# Substitutions in a nanobody against ribosomal protein uL18

The target, large ribosomal subunit protein uL18: MLKKADKNANRLQRHKRVRRKISGTSQRPRLCVFRSANNIYAQIIDDTKRVTLVAASSLEAEVKSAVNHTGNKEAAKKVGELVAKKAVEKGITEVVFDRGGYLYHGRIQELAEGAREAGLKF

The starting nanobody: EVQLVESGGGLVQPGGSLTLSCAASGFTISGYLLAWYRQAPGKKRELVAYIFPDGSSYYMKSVKGRFTISRDNAKNSVYLQMNSLRAEDTAVYYCAAEELGGDSDYWGQGTLVTVSS

Computed backbone of the complex, before any changes:
């Protein structure tokens, strides 16, 4: 349905506005989330260097084998856990959370909770 | 009309190299996560690598260090450089594009890579 494309355009505008106020640093990088039709993605980004420090997604075998659908709340939580595990292994313990222009509930909330449970502070 | 068209497949000796290309038309790749998948005879299709719009990438363990995914938004294309090829890399390779935050999910027709001595 064309309404889904309109919703993504609105999300992108909200995200652009949020990005004016939210930026990640080397000490407190930005945890950014995305959804797609079938998957959940997360990146931790140092905006001062314009580099992604770690990333995780439900495409990865560790997540895909552990869930019954790669785009649901369970998958989102596992992606949050995985990205946080990778971050902690690299010494990253504190982030600023960027909801990606999404509302903080459902899959976005589950991802954030998984990341906190796995050791990220935000 | 949307298309992803792979090219560059062929026959190569073990230890050799190939570059796969995937040209997109009908949409702009800049907001898409791009991926290469492969399917060997009798096996399930598996993710090989993916690349975010910002250039950050992920590789399956067996190809990490040998394969490099890249994107060129100006040419609306994604590439897979395959080095140190092994017989186990023999498969049909598929290009895919998934819209971040949207519903679009596009696939190419595939290109055959055969690694044999």
């Amino acid at each position: 349905m064309l309404k889904k494309a309109d919703k993504n355009a609105n999300r992108l505008q909200r995200h652009k506005r949020v990005r004016r106020k939210i930026s990640g640093t080397s000490q407190r990088p930005r945890l950014c989330v995305f959804r797609s039709a079938n998957n959940i993605y997360a990146q931790i980004i140092d905006d001062t260097k314009r580099v992604t420090l770690v990333a995780a997604s439900s495409l990865e075998a560790e997540v895909k084998s552990a869930v019954n659908h790669t785009g649901n709340k369970e998958a989102a939580k596992k992606v949050g856990e995985l990205v946080a595990k990778k971050a902690v292994e690299k010494g990253i313990t504190e982030v600023v959370f960027d909801r990606g222009g999404y509302l903080y509930h459902g899959r976005i909330q589950e991802l954030a909770e998984g990341a906190r449970e796995a050791g990220l502070k935000f | 009309e949307v298309q992803l068209v792979e090219s560059g497949g062929g026959l190569v000796q073990p230890g050799g190299s190939l570059t796969l290309s995937c040209a997109a038309s009908g949409f702009t790749i800049s907001g898409y996560l791009l991926a290469w998948y492969r399917q060997a005879p009798g096996k399930k299709r598996e993710l090989v690598a993916y690349i975010f719009p910002d250039g950050s990438s992920y590789y399956m363990k067996s190809v990490k260090g040998r394969f490099t995914i890249s994107r060129d938004n100006a040419k609306n294309s994604v590439y897979l450089q395959m080095n140190s090829l092994r017989a186990e890399d023999t498969a049909v390779y598929y290009c895919a594009a998934e819209e971040l935050g949207g519903d679009s999910d596009y696939w190419g027709q595939g290109t055959l890579v055969t690694v044999s001595s």

Numbering is sequential along each chain and follows no antibody scheme. All structures and binding effects here are computed and would need experiments to confirm them.

The site centres on target strands bearing F34, Y41, Q43, T52, A55 and S57, bordered by loop residues A37, N38, L59 and E60 and helix residues such as N8 and K86. The nanobody meets it mainly through its second and third binding loops, CDR2 and CDR3.

## 1. D54G

The D54G variant is predicted to engage the target about as strongly as the start. In CDR2, D54 only grazes target Q43 and T52, and glycine makes no lasting contact, so there is probably little to lose. The starting design stays.

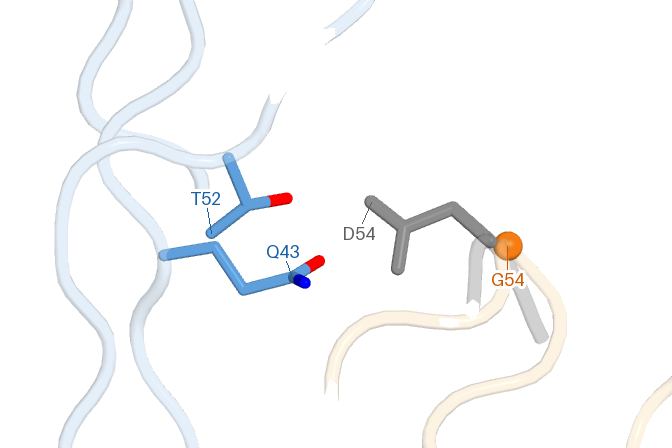
D54G beside target Q43 and T52, with the old side chain gray, the new one orange and target residues blue. The close-ups each come from a single predicted structure, whose polar contacts are dashed; a bond that most other predictions lack is treated as absent in the text.

## 2. S56D

Under S56D, the predicted interaction is strongly disfavoured. S56 in CDR2 hydrogen-bonds to target Q43 and rests against T52; with aspartate, the binder cannot be placed reliably. A charge may be costly to bury against these neutral residues. Serine stays.

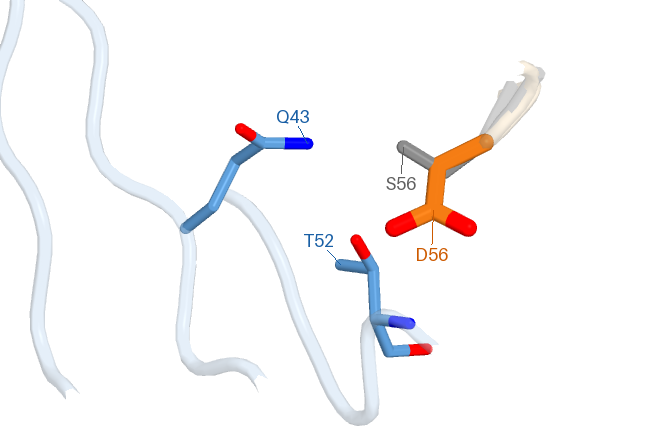
S56D laid onto the earlier pose, with target Q43 and T52.

## 3. S56N and E99D

If you make S56N and E99D, predicted binding goes up. N56 hydrogen-bonds to target T52, where serine bonded to Q43. In CDR3, the shorter D99 gives up the bond to target N8, which the backbone of binder G31 picks up.

Nearby, binder L100 gains a backbone bond to target Y102, while binder G101 loses one to target R35. Neither substitution can be credited alone, and the pair becomes the best design so far.

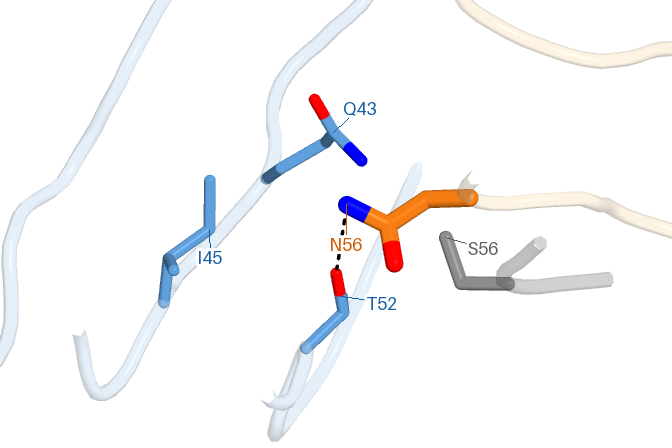
S56N with target Q43, I45 and T52.

## 4. Y58Q and E98L

Should the binder also carry Y58Q and E98L, its predicted affinity rises. In CDR2, Y58 only brushes target E60, whereas Q58 lies against A55. In CDR3, E98 hydrogen-bonds to target S36, N39 and Y41, while L98 instead nestles against Y41 and L59. Binder Y50 also gains a bond to target E60.

Hydrogen bonds may not repay the cost of stripping water from a carboxylate, which could favour leucine, though the substitutions are not tested separately. Both are carried forward.

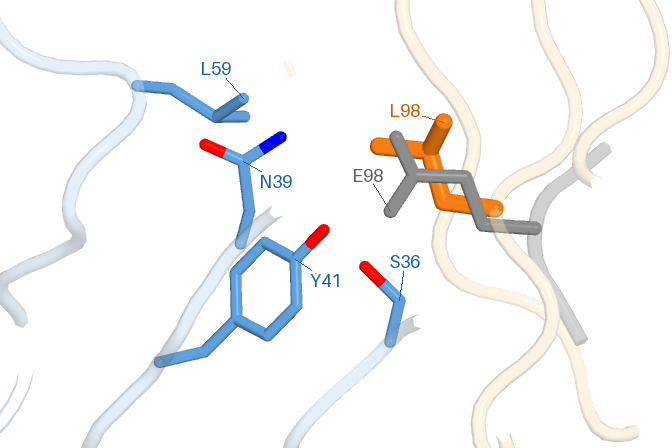
E98L with target S36, N39, Y41 and L59.

## 5. D99Y

According to the prediction, D99Y makes the binder far worse at holding the target than the best design so far. D99 sits loosely beside target N8 and R35 to A37, and the variant has no dependable placement. Those light contacts do not explain the loss, though a ring may be too bulky here.

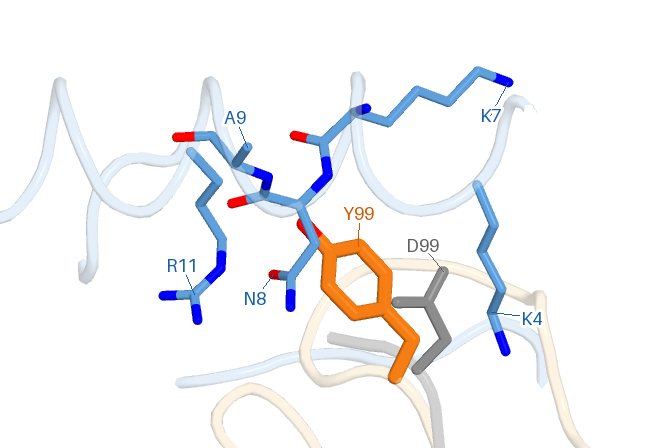
D99Y laid onto the earlier pose, near target K4, N8 and R11.

## 6. D99S and D105T

The D99S and D105T variant is predicted to engage the target much less strongly than the best design so far, with an uncertain binding geometry. Both CDR3 aspartates make only glancing contacts, D105 with target S36 to N38. Removing their negative charge may weaken attraction to nearby target K4 and R35.

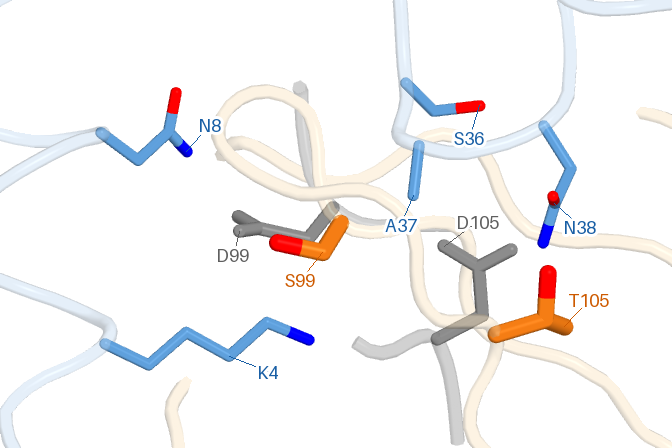
D99S and D105T laid onto the earlier pose, near target K4, N8 and S36 to N38.

## 7. D99G and G102K

Under D99G and G102K, the modelled interaction is heavily disfavoured. Both original CDR3 residues lie lightly against target R35 and A37, and the variant finds no convincing fit. Losing an acid and adding a lysine may suit this basic neighbourhood poorly, or the loop's shape may change.

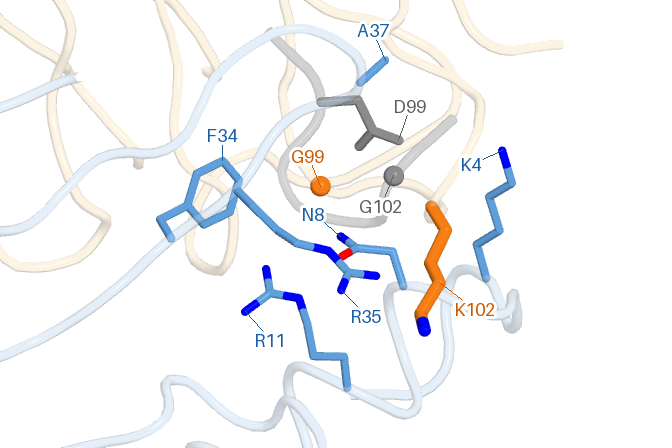
D99G and G102K with target N8, R11, R35 and A37.

## 8. F52I and Q58W

If you make F52I and Q58W, predicted binding goes down sharply. In CDR2, F52 contacts target F34, Y41, Q43 and A55, but isoleucine keeps only F34 and Q43. W58 still meets target A55.

The binder shifts, and its Y50 leaves target S57 and L59. A new salt bridge from binder D54 to target R30 apparently does not compensate.

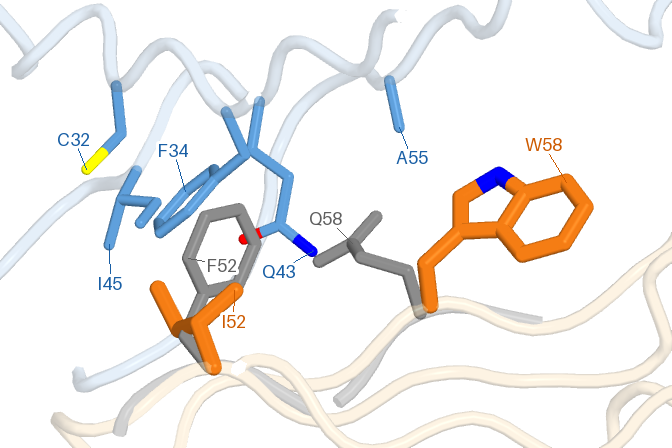
F52I and Q58W near target F34, Q43 and A55, with the old binder laid onto the new pose.

## 9. G102S and S104Y

Should the binder carry G102S and S104Y, its expected affinity falls steeply. In CDR3, G102 skims target R35 and A37, while S104 has no regular partner. The variant's contacts cannot be read with confidence. The loop may need glycine's backbone freedom, or may lack room for tyrosine.

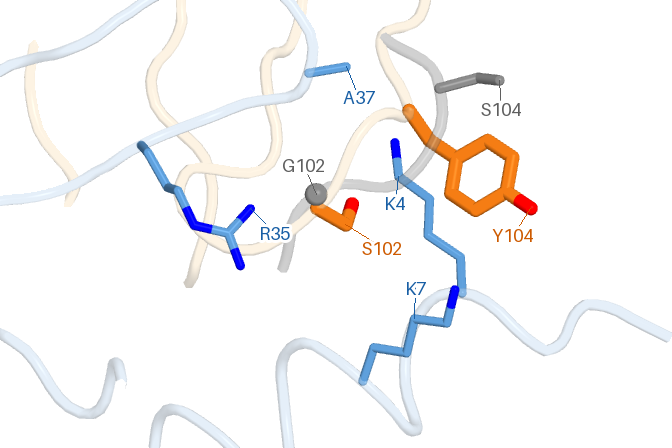
G102S and S104Y laid onto the earlier pose, with target K4, K7, R35 and A37.

## 10. D99E

According to the prediction, D99E makes the binder better at holding the target than variant 4, the best design so far. Like aspartate, the restored glutamate only brushes target R35 to A37, so its own contacts do not explain the gain.

The benefit may be indirect. Binder Y50 adds a bond to the backbone of target S57 and leans on E60, and binder Q58 bonds to target K86. Some contacts lapse, including binder F52 with target F34 and binder L98 with target Y41. E99 is carried forward.

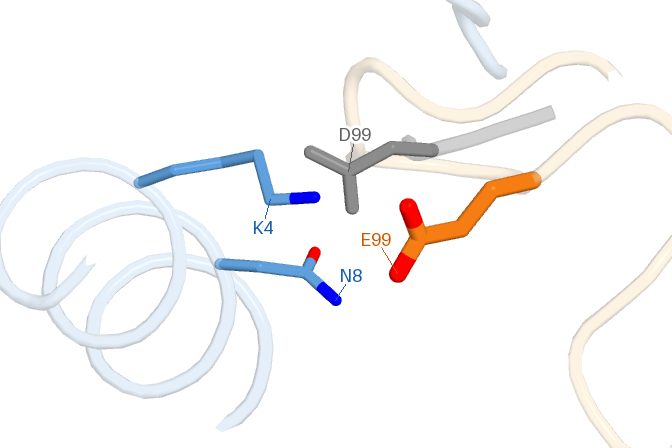
D99E with target K4 and N8.

## 11. L33I and Y50G

The L33I and Y50G variant is predicted to engage the target far less strongly than variant 10, and has no trustworthy placement. L33 in CDR1 rests on target Y41. Y50 in CDR2 hydrogen-bonds to target S57 and E60 and lies against L59. Removing that ring and hydroxyl is the likelier cause, although isoleucine's different branching could contribute.

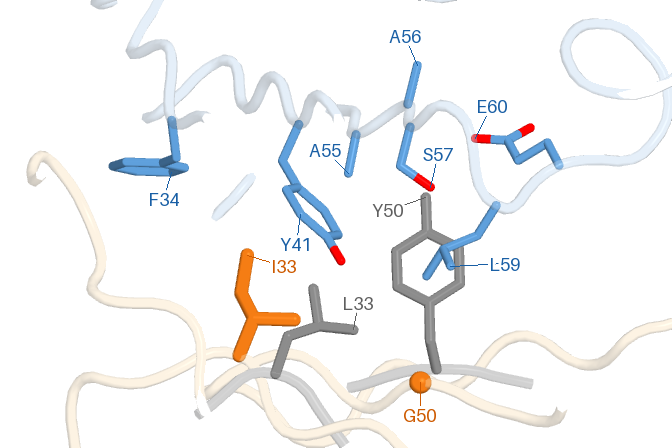
Y50G and L33I with target Y41, S57, L59 and E60.

## 12. L100G

Under L100G, the predicted interaction is strongly disfavoured. L100 in CDR3 sits against the rings of target F34 and Y41. Glycine only grazes target C32 to F34, and the binder docks differently. Leucine probably anchors the loop by covering this aromatic surface.

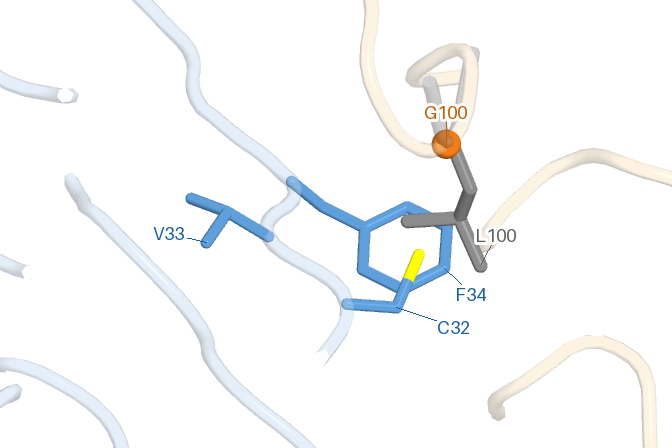
L100G near target C32, V33 and F34, with the old binder laid onto the new pose.

## 13. L33R

If you make L33R, computed binding goes far down. Leucine offers target Y41 a compact nonpolar partner, while the arginine variant settles into no clear arrangement. A long, charged side chain probably fits poorly against that ring.

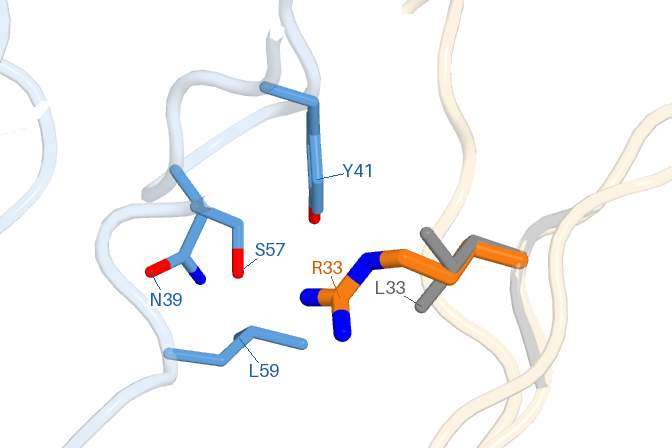
L33R laid onto the earlier pose, with target N39, Y41, S57 and L59.

## 14. L100R

Should the binder carry L100R, its predicted affinity falls sharply. In a different pose, arginine keeps contact with target F34 but loses Y41. It forms a salt bridge with target D98, yet also approaches the positive charges of target R19 and R30. Repulsion and the lost leucine fit plausibly outweigh the new bridge.

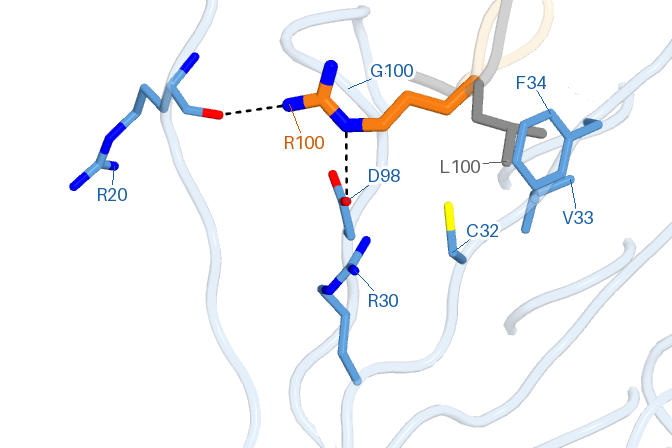
L100R near target R30, F34 and D98, with the old binder laid onto the new pose.

## 15. S30D and L98V

According to the prediction, S30D with L98V makes the binder worse at holding the target. Position 30 in CDR1 has no stable contact either way. L98 reaches target L59, whereas valine merely brushes S36 and Y41, and the pose shifts. Valine's shorter reach is the likelier cause, though it is not isolated.

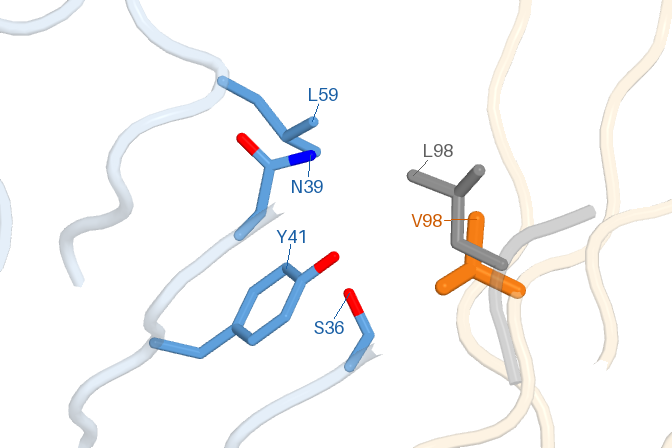
L98V with target S36, N39, Y41 and L59.

## 16. F52L

The F52L variant is predicted to engage the target much less strongly than the best design so far. F52 spans target Y41, Q43 and A55; with leucine, the docking is uncertain. Since both side chains are nonpolar, the ring's breadth and flatness seem to matter.

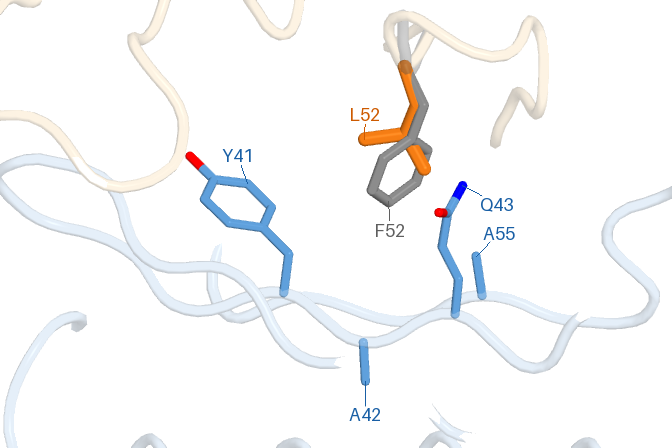
F52L laid onto the earlier pose, with target Y41, Q43 and A55.

## 17. F52Y and G102P

Under F52Y and G102P, the computed interaction is heavily disfavoured, and no reliable complex emerges. Tyrosine adds a hydroxyl where F52 meets target Y41, Q43 and A55. G102 bonds backbone to backbone with target A37, which proline, rigid and lacking an amide hydrogen, could disrupt. Either substitution may be responsible.

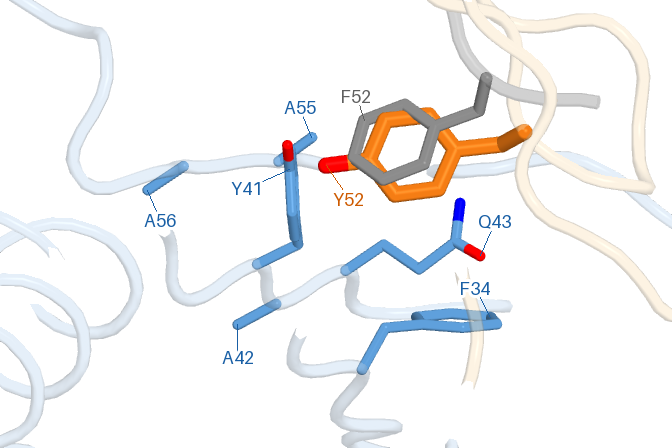
F52Y with target F34, Y41, Q43 and A55.

## 18. L100Q

If you make L100Q, predicted binding drops steeply. The binder takes another pose, where glutamine meets target C32, F34 and G100 and bonds to target D98, but lacks leucine's contact with Y41. As with glycine and arginine, the result suggests a need for nonpolar bulk here.

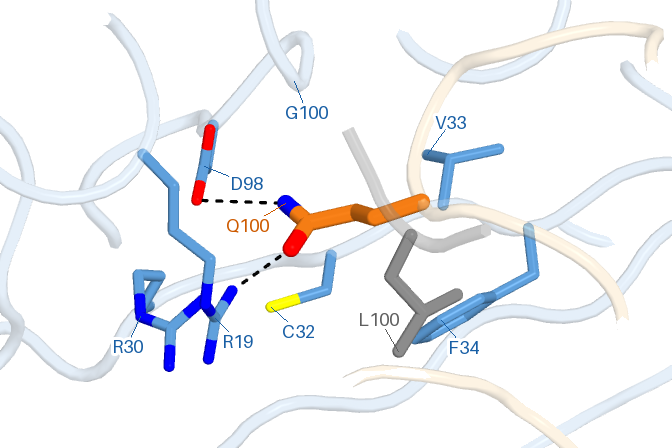
L100Q near target C32, F34, D98 and G100, with the old binder laid onto the new pose.

## 19. F52T and L98F

Should the binder carry F52T and L98F, its expected affinity falls greatly, and its placement becomes doubtful. Threonine probably cannot cover target Y41, Q43 and A55 as F52 does, while phenylalanine may crowd the spot where L98 meets target L59. The effects cannot be separated.

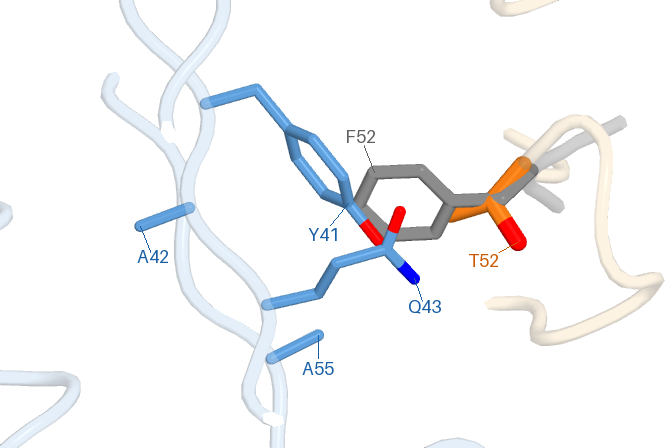
F52T with target Y41, A42, Q43 and A55.

## What this target wants from a binder

The best design overall is variant 10, which differs from the start by S56N, Y58Q and E98L and is predicted to bind far better.

Its sequence: EVQLVESGGGLVQPGGSLTLSCAASGFTISGYLLAWYRQAPGKKRELVAYIFPDGNSQYMKSVKGRFTISRDNAKNSVYLQMNSLRAEDTAVYYCAALELGGDSDYWGQGTLVTVSS

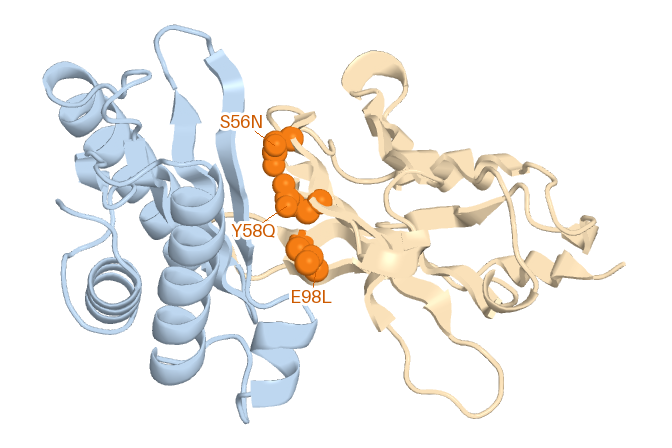
The final complex, with the target pale blue, the binder pale orange and side chains that differ from the start as orange spheres.

The predictions favour closely fitted nonpolar side chains at the centre: binder L33 and L100 against target Y41, with L100 also covering F34, and binder L47 and L98 against target L59. In CDR2, they favour phenylalanine at 52, across target Y41, Q43 and A55, and tyrosine at 50, bonding to target S57 and E60.

Around this core, the favoured binder has neutral amides at 56 and 58, beside target T52 and K86 respectively, and glutamate in preference to aspartate at 99. It keeps G101 and G102, whose backbones pair with target R35 and A37.

The predictions argue against aspartate at binder position 56, arginine at 33, tyrosine at 99, losing the ring at 52, and tiny or polar residues at 100. Replacing Y50 or G102, or resizing L98, also looks risky, though that evidence comes only from paired substitutions.